Researcher: The target is a bacterial DUF1330 domain-containing protein: MLFLYIENVNNLNMKKGYWNGQVFEIKNEEKWNNYLSKYTEIAKKHLENNTGNFVPIFAGQPMGKIQGANLMFAALVEFNSLQEALDCFKGEEYQSAFAELGENPEEAVIRNLSIFEGG

The starting nanobody, numbered sequentially along its chain, is: QVQLQESGGGLVQAGGSLRLSCAASGSISFILSMGWYRQAPGKQRELVAAINFFGYKNYANSVKGRFTISRDNAANTVYLQMNSLKPEDTAVYYCNVLQRLRNGRGKDYWGQGTQVTVSS

Here is the predicted structure of the unmutated complex.
Amino acid sequence: MLFLYIENVNNLNMKKGYWNGQVFEIKNEEKWNNYLSKYTEIAKKHLENNTGNFVPIFAGQPMGKIQGANLMFAALVEFNSLQEALDCFKGEEYQSAFAELGENPEEAVIRNLSIFEGG
Amino acid sequence: QVQLQESGGGLVQAGGSLRLSCAASGSISFILSMGWYRQAPGKQRELVAAINFFGYKNYANSVKGRFTISRDNAANTVYLQMNSLKPEDTAVYYCNVLQRLRNGRGKDYWGQGTQVTVSS
């Protein structure tokens, strides 16, 4: 019984993975919109299948700047684990969306995109 | 529970305009997209227009250039401006909201529908 309780707590994995996206400038709206179109279709599949991955838990524009660079938009995307966040990033589906930004993504959008493990 | 309040339908002559609105209220978490579907008698329900959380808009080919979707995020309200209406636009128009619940599951909500009738 005790081993079952310990195993069940461990199986409830309490650490999530996250993508943090921060957009500062959109330089090519067509490429950015093509990326967003594919991203949105992937997110809809995850939501429909109740995977717990890939769908933003937060997205929005800042109400104003307190300090730092001018931020247009930020999003926080939650995953069941750091490994799921990494696997989704490397996966063929997301990479197809990412490719819409072109060979030099900085010519389409100035942003930070980072992967974190949360606690 | 999310409640959808649709308005703006009615009877209009070809070439005319209508504006639909749909306000979402209740237990709102994260809305991935809001949009409009339509269903004419004897036909399957089809997407007309949708707008996602970032403002990306998607339109059916049959309405591009004539319909414009927009969203008021503060009011959780989506609008469909329908210009240059044609008899083939006659249908019941349904508001749709897709949200992510706090437990991570997705849920679609549907309005009761509003009739749009375009006479020749």

Modeller: All structures and binding outcomes here are computed predictions, not measurements.

Researcher: Binder F53, in CDR2, rests against target Y39, P56 and A59. Would you expect F53Y to destabilise the complex?

Modeller: No, the complex is likely stabilised, so F53Y joins the parent sequence, our best so far. Tyrosine keeps target P56 and A59 but leaves Y39. Its hydroxyl may suit a partly exposed site, though no new contact explains the gain.

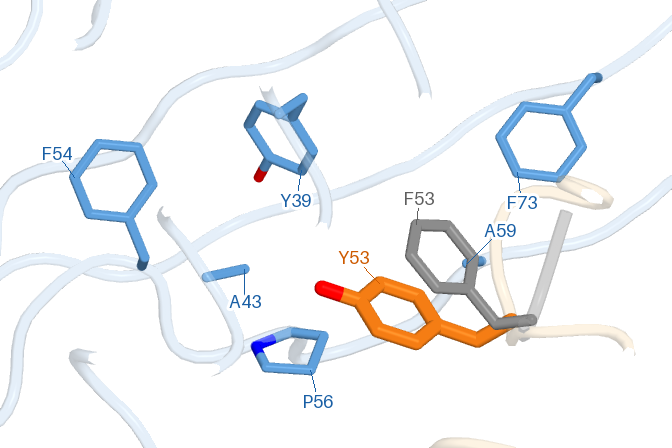
Binder F53Y near target Y39, P56 and A59, with the old side chain gray, the new one orange and target residues blue. Only one of the repeated predictions is pictured each time, with dashes for its possible hydrogen bonds; the text follows the consensus of the predictions, so the two can differ.

Researcher: In CDR2, F54 touches target Y39, F73 and A75, and Y56 touches target L36 and S37. Is F54Y+Y56H better, worse or the same as the parent sequence?

Modeller: Worse, as predicted, with no reliable pose. Added polarity may disturb the packing, but neither swap is isolated.

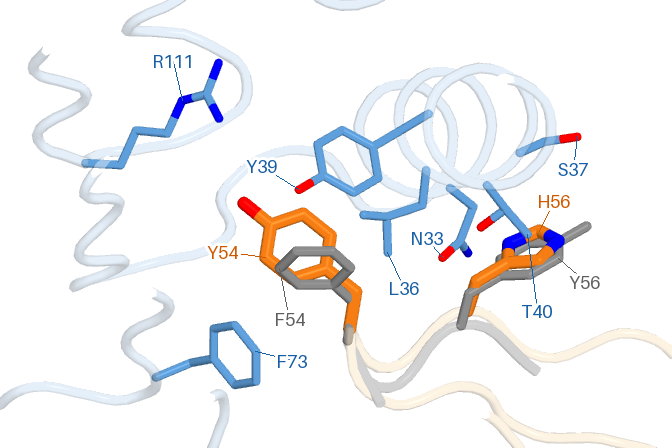
Binder F54Y+Y56H near target L36, S37, Y39 and F73.

Researcher: G104, in CDR3, grazes target L47 and N50. Does G104R improve or worsen binding?

Modeller: It worsens predicted binding. Arginine reaches target V55 and forms a salt bridge with target E78, so the contacts don't explain the loss.

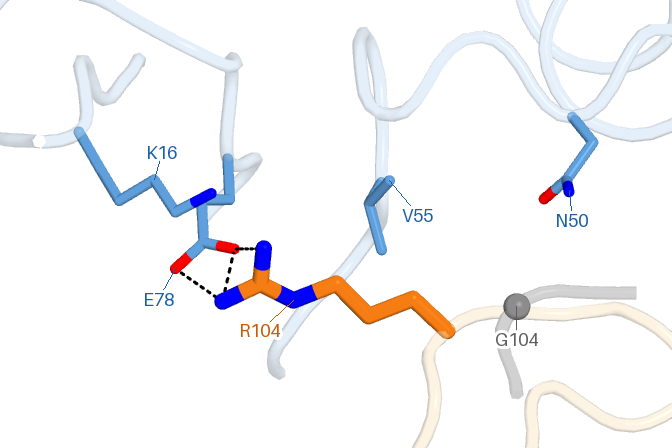
Binder G104R near target N50, V55 and E78.

Researcher: L32, in CDR1, leans on L47 of the target helix. How does binding shift, if at all, with L32W?

Modeller: The prediction shifts sharply downward, and no convincing pose emerges. The bulky indole may not fit with the surrounding binder residues as they are.

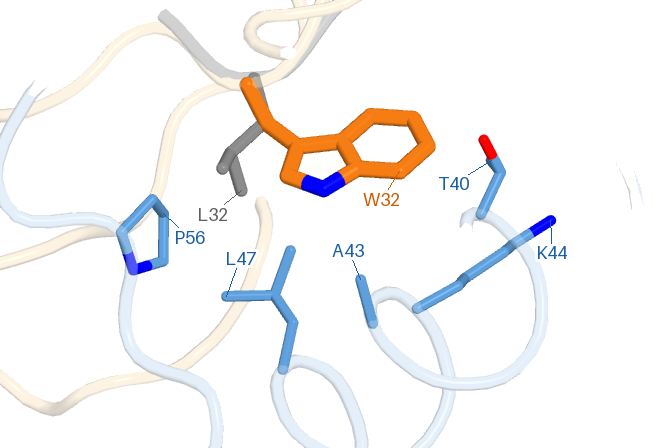
Binder L32W near target A43, K44 and L47.

Researcher: Binder L32 contacts target L47, which L98 in CDR3 only brushes. With L32W+L98E, does the binder hold on any differently?

Modeller: Yes, it is predicted to hold on far better, and both swaps enter the parent sequence. The pose shifts, laying W32 across target T40, A43, K44 and L47. E98 makes no lasting target contact, yet L32W fares badly without it here, so it may help indirectly by letting the tryptophan settle.

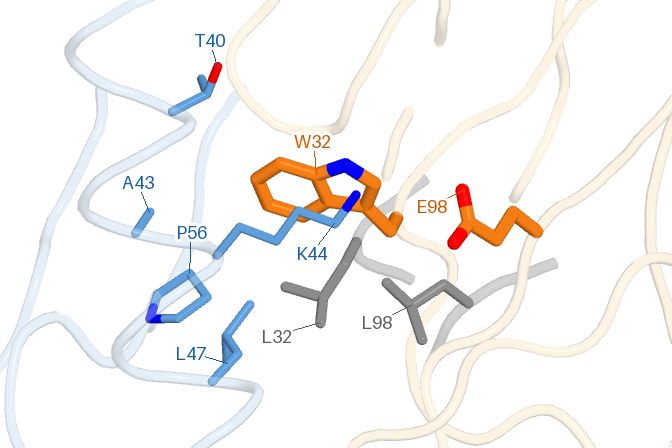
Binder L32W+L98E near target T40, A43, K44 and L47.

Researcher: Binder G104 now skims target E48. Should I prioritize G104E?

Modeller: No particular reason; predicted binding is about unchanged, and the parent sequence keeps glycine. The glutamate finds no consistent partner, perhaps because it faces solvent.

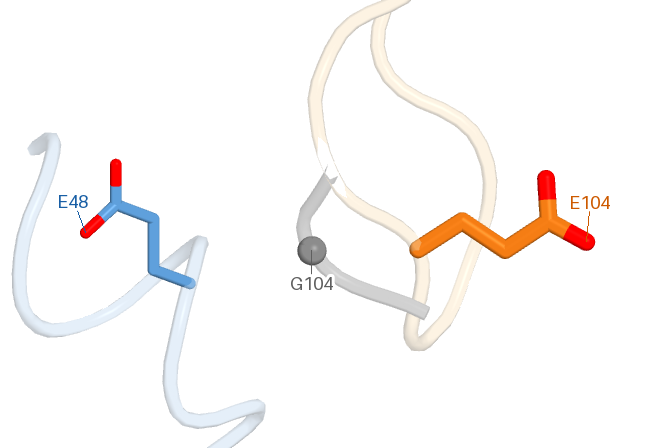
Binder G104E near target E48.

Researcher: Binder F54 now contacts target Y39, T40, A43, P56, A59, A75 and V77. Binder R100, in CDR3, pairs with target E48 but lies near the like-charged K44. Would you expect F54W+R100Y to destabilise the complex?

Modeller: Yes, it is likely destabilised greatly. W54 loses target A43 and A75, while Y100 meets target K44, L47 and E48, hydrogen bonding to the last. An oversized ring or the lost salt bridge could be responsible.

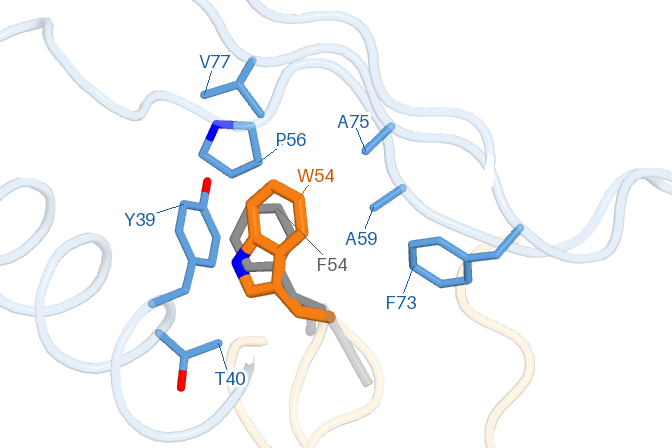
Binder F54W near target Y39, P56, A59 and V77.

Researcher: Binder F54 occupies that same patch, and E98 has no steady partner. Is F54I+E98L better, worse or the same as the parent sequence?

Modeller: Better, by prediction, and this design becomes the parent sequence. The pose shifts again: I54 nestles against target L36, Y39 and F73, L98 meets target L47, and R100 reaches target L47 and V55. So W32 can coexist with L98, perhaps because the smaller residue at 54 lets the binder sit differently. Neither swap can take sole credit.

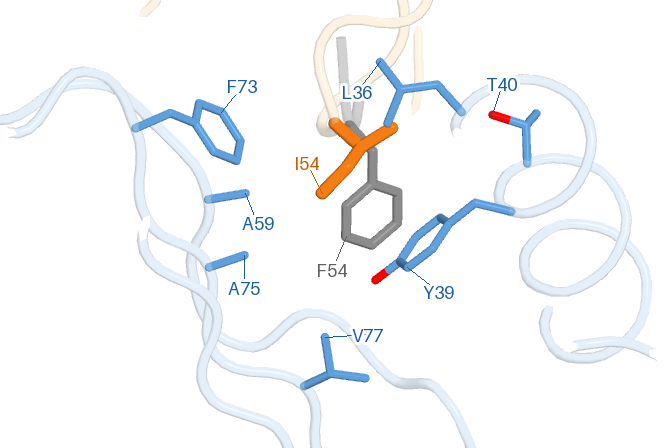
Binder F54I near target L36, Y39 and F73.

Researcher: Binder Y56 covers target L36, S37 and T40, and L98 touches target L47. Does Y56L+L98Y improve or worsen binding?

Modeller: It greatly worsens predicted binding. L56 keeps those partners and adds target N33, but Y98 has no stable contact and binder R100 leaves target V55. Looser CDR3 packing may matter, as may losing the ring at 56.

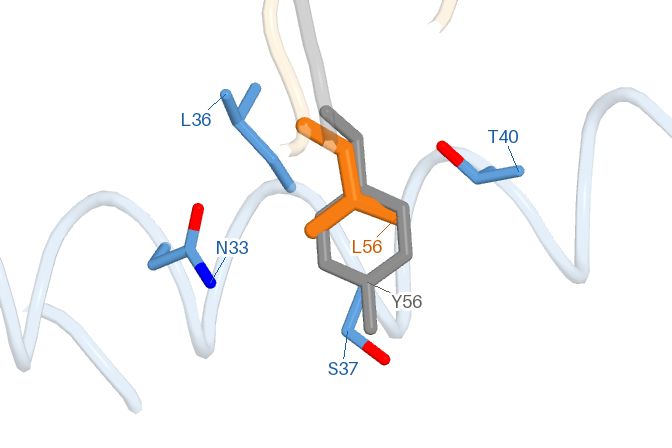
Binder Y56L near target N33, L36, S37 and T40.

Researcher: Binder Y53 lies on target P56 and A59, and I54 on target L36, Y39 and F73. How does binding shift with Y53F+I54S?

Modeller: Steeply downward, in the prediction. F53 adds target Y39 and A43, but S54 retains only target Y39. Serine is probably too small and polar for this hydrophobic patch, and undoing the earlier tyrosine gain may also cost something.

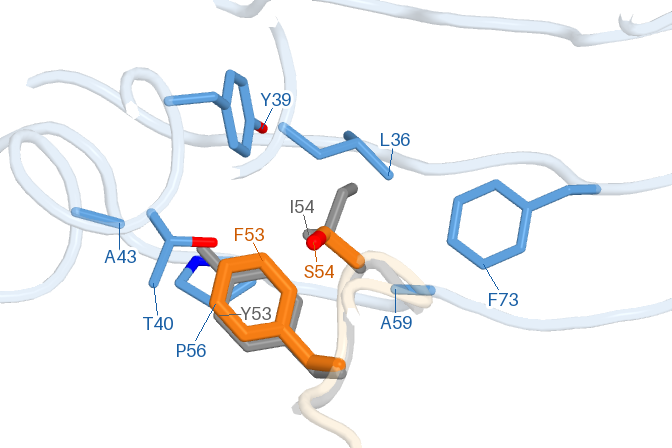
Binder Y53F+I54S near target L36, Y39, P56 and F73.

Researcher: Binder Y53 touches target P56 and A59, while G104 grazes target L47 and N50. With Y53R+G104L, does the binder hold on differently?

Modeller: Yes, it is expected to lose much of its hold, and no dependable pose appears. A charge on a nonpolar surface or a stiffer CDR3 could be the cause.

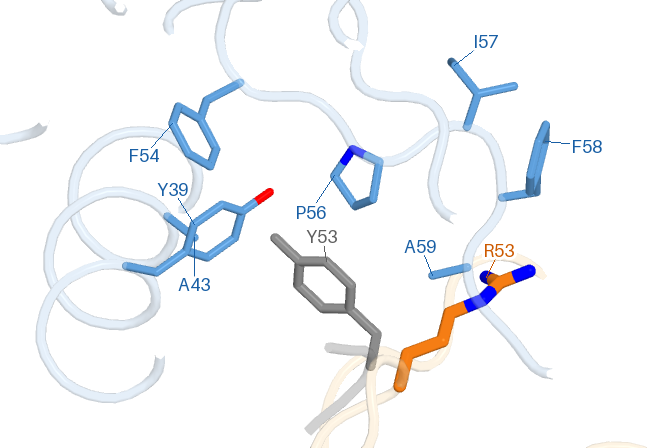
Binder Y53R, laid onto the parent sequence's pose, near target P56 and A59.

Researcher: Binder I54 contacts target L36, Y39 and F73, and G104 lies at the edge of target L47 and N50. Should I prioritize I54L+G104I?

Modeller: No, deprioritize it; predicted binding falls. L54 keeps the same partners and I104 just brushes target N50, but binder N103 loses its backbone hydrogen bond to N50. Replacing glycine may restrict the loop, though leucine's different shape could also contribute.

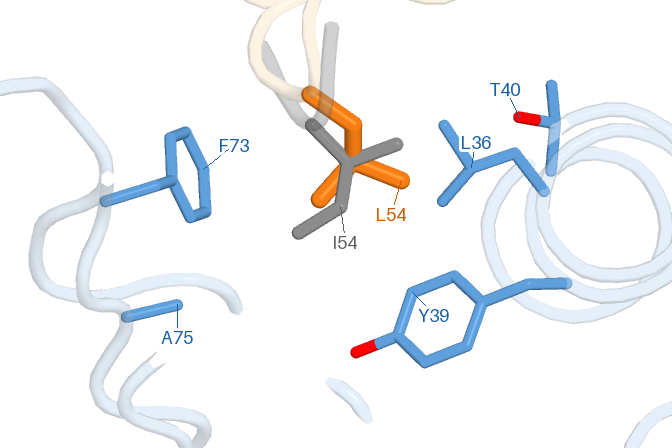
Binder I54L near target L36, Y39 and F73.

Researcher: Binder Y56 lies along target L36, S37 and T40, while R105 in CDR3 hardly reaches target L47 and N50. Would you expect Y56R+R105K to destabilise the complex?

Modeller: Yes, likely by a large margin. R56 loses target T40, and K105 has no persistent contact. Binder Y53, R100 and N103 also lose contacts, suggesting a disturbance across the interface that neither swap can be singled out for.

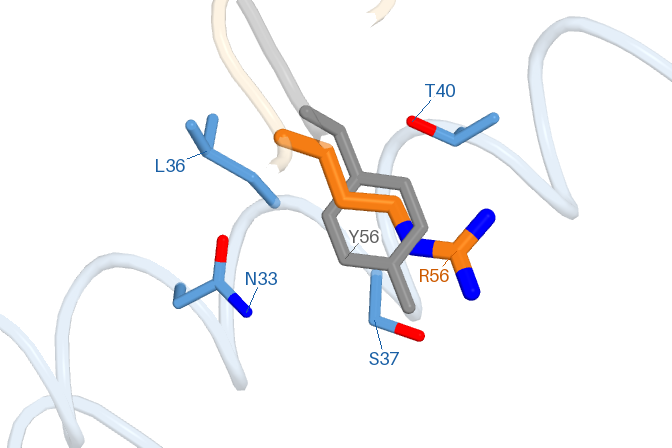
Binder Y56R near target L36, S37 and T40.

Researcher: F30, in CDR1, sits on target P56 and F58, and binder R100 on target L47 and V55. Is F30E+R100G better, worse or the same as the parent sequence?

Modeller: Far worse, by prediction, with no trustworthy pose. Glutamate brings charge to a nonpolar strand surface and glycine removes a long side chain, so both plausibly sacrifice packing.

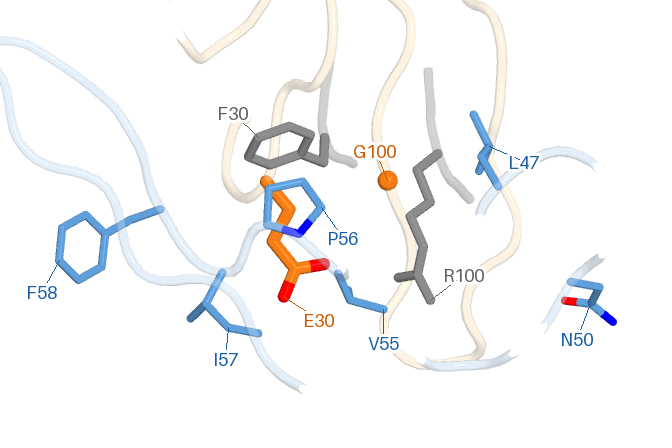
Binder F30E+R100G near target L47, V55, P56 and F58.

Researcher: Binder W32 covers target A43, K44 and L47, and Y53 meets target P56 and A59. Does W32K+Y53F improve or worsen binding?

Modeller: It worsens computed binding severely and leaves the pose uncertain. Lysine lacks the indole's broad face and might repel target K44, although the lost hydroxyl at binder 53 could share the blame.

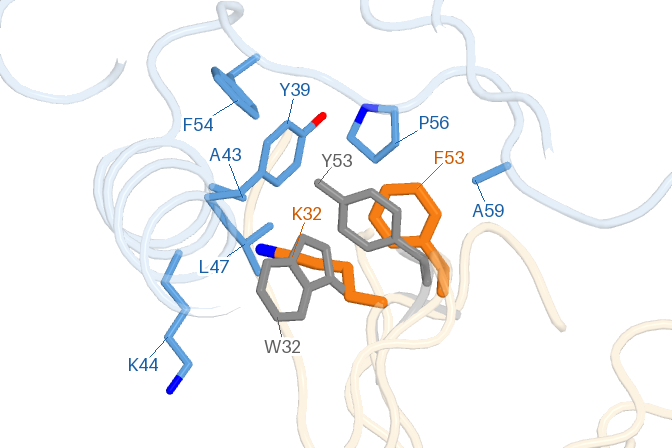
Binder W32K+Y53F, laid onto the parent sequence's pose, near target K44, L47 and P56.

Researcher: Binder Y53 rests on target P56 and A59, and I54 on target L36, Y39 and F73. How does binding shift with Y53L+I54Y?

Modeller: Modelled binding shifts downward. L53 keeps its partners, but Y54 holds only target Y39. The pose moves, and CDR3 loses contacts with target V55 and N50. Tyrosine may be too long or polar at 54, though its effect isn't isolated.

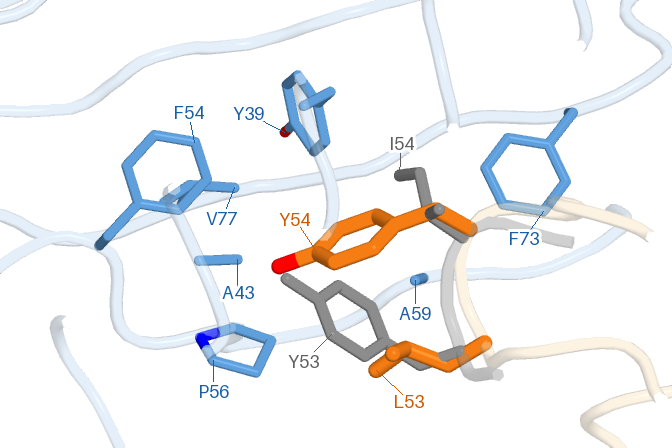
Binder Y53L+I54Y near target Y39, P56, A59 and F73.

Researcher: Which design comes out best overall?

Modeller: The one carrying L32W+F53Y+F54I, with leucine restored at 98. It has a confidently modelled interface and is predicted to bind far better than the start. Its sequence is: QVQLQESGGGLVQAGGSLRLSCAASGSISFIWSMGWYRQAPGKQRELVAAINYIGYKNYANSVKGRFTISRDNAANTVYLQMNSLKPEDTAVYYCNVLQRLRNGRGKDYWGQGTQVTVSS

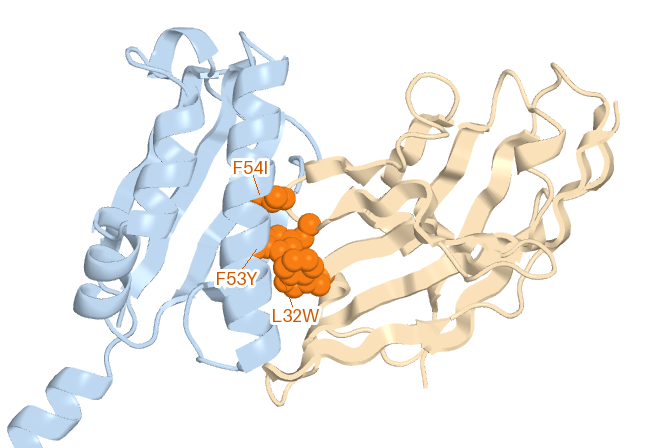
The final complex, with the target pale blue, the binder pale orange and the L32W+F53Y+F54I side chains as orange spheres.

Researcher: What does this target want from a binder?

Modeller: The predictions favor closely fitted nonpolar packing across its helix and strands. In CDR1, that means aromatic F30 on target P56 and F58, and broad W32 on target A43, K44 and L47, though the tryptophan's value depends on the other binder residues. In CDR2, they favor tyrosine at 53 over target P56 and A59, a compact hydrophobic isoleucine at 54 against target L36, Y39 and F73, and Y56 along the helix, with N52 hydrogen bonding to target T40. In CDR3, L98 and the long R100 side chain cover target L47, and the N103 backbone bonds to target N50. Nothing tried at binder 104 beats glycine.

They disfavor charges at binder 30, 32, 53 and 56, and polar or oversized residues at 54, although those warnings come from paired swaps. An extra salt bridge alone does not ensure better predicted binding.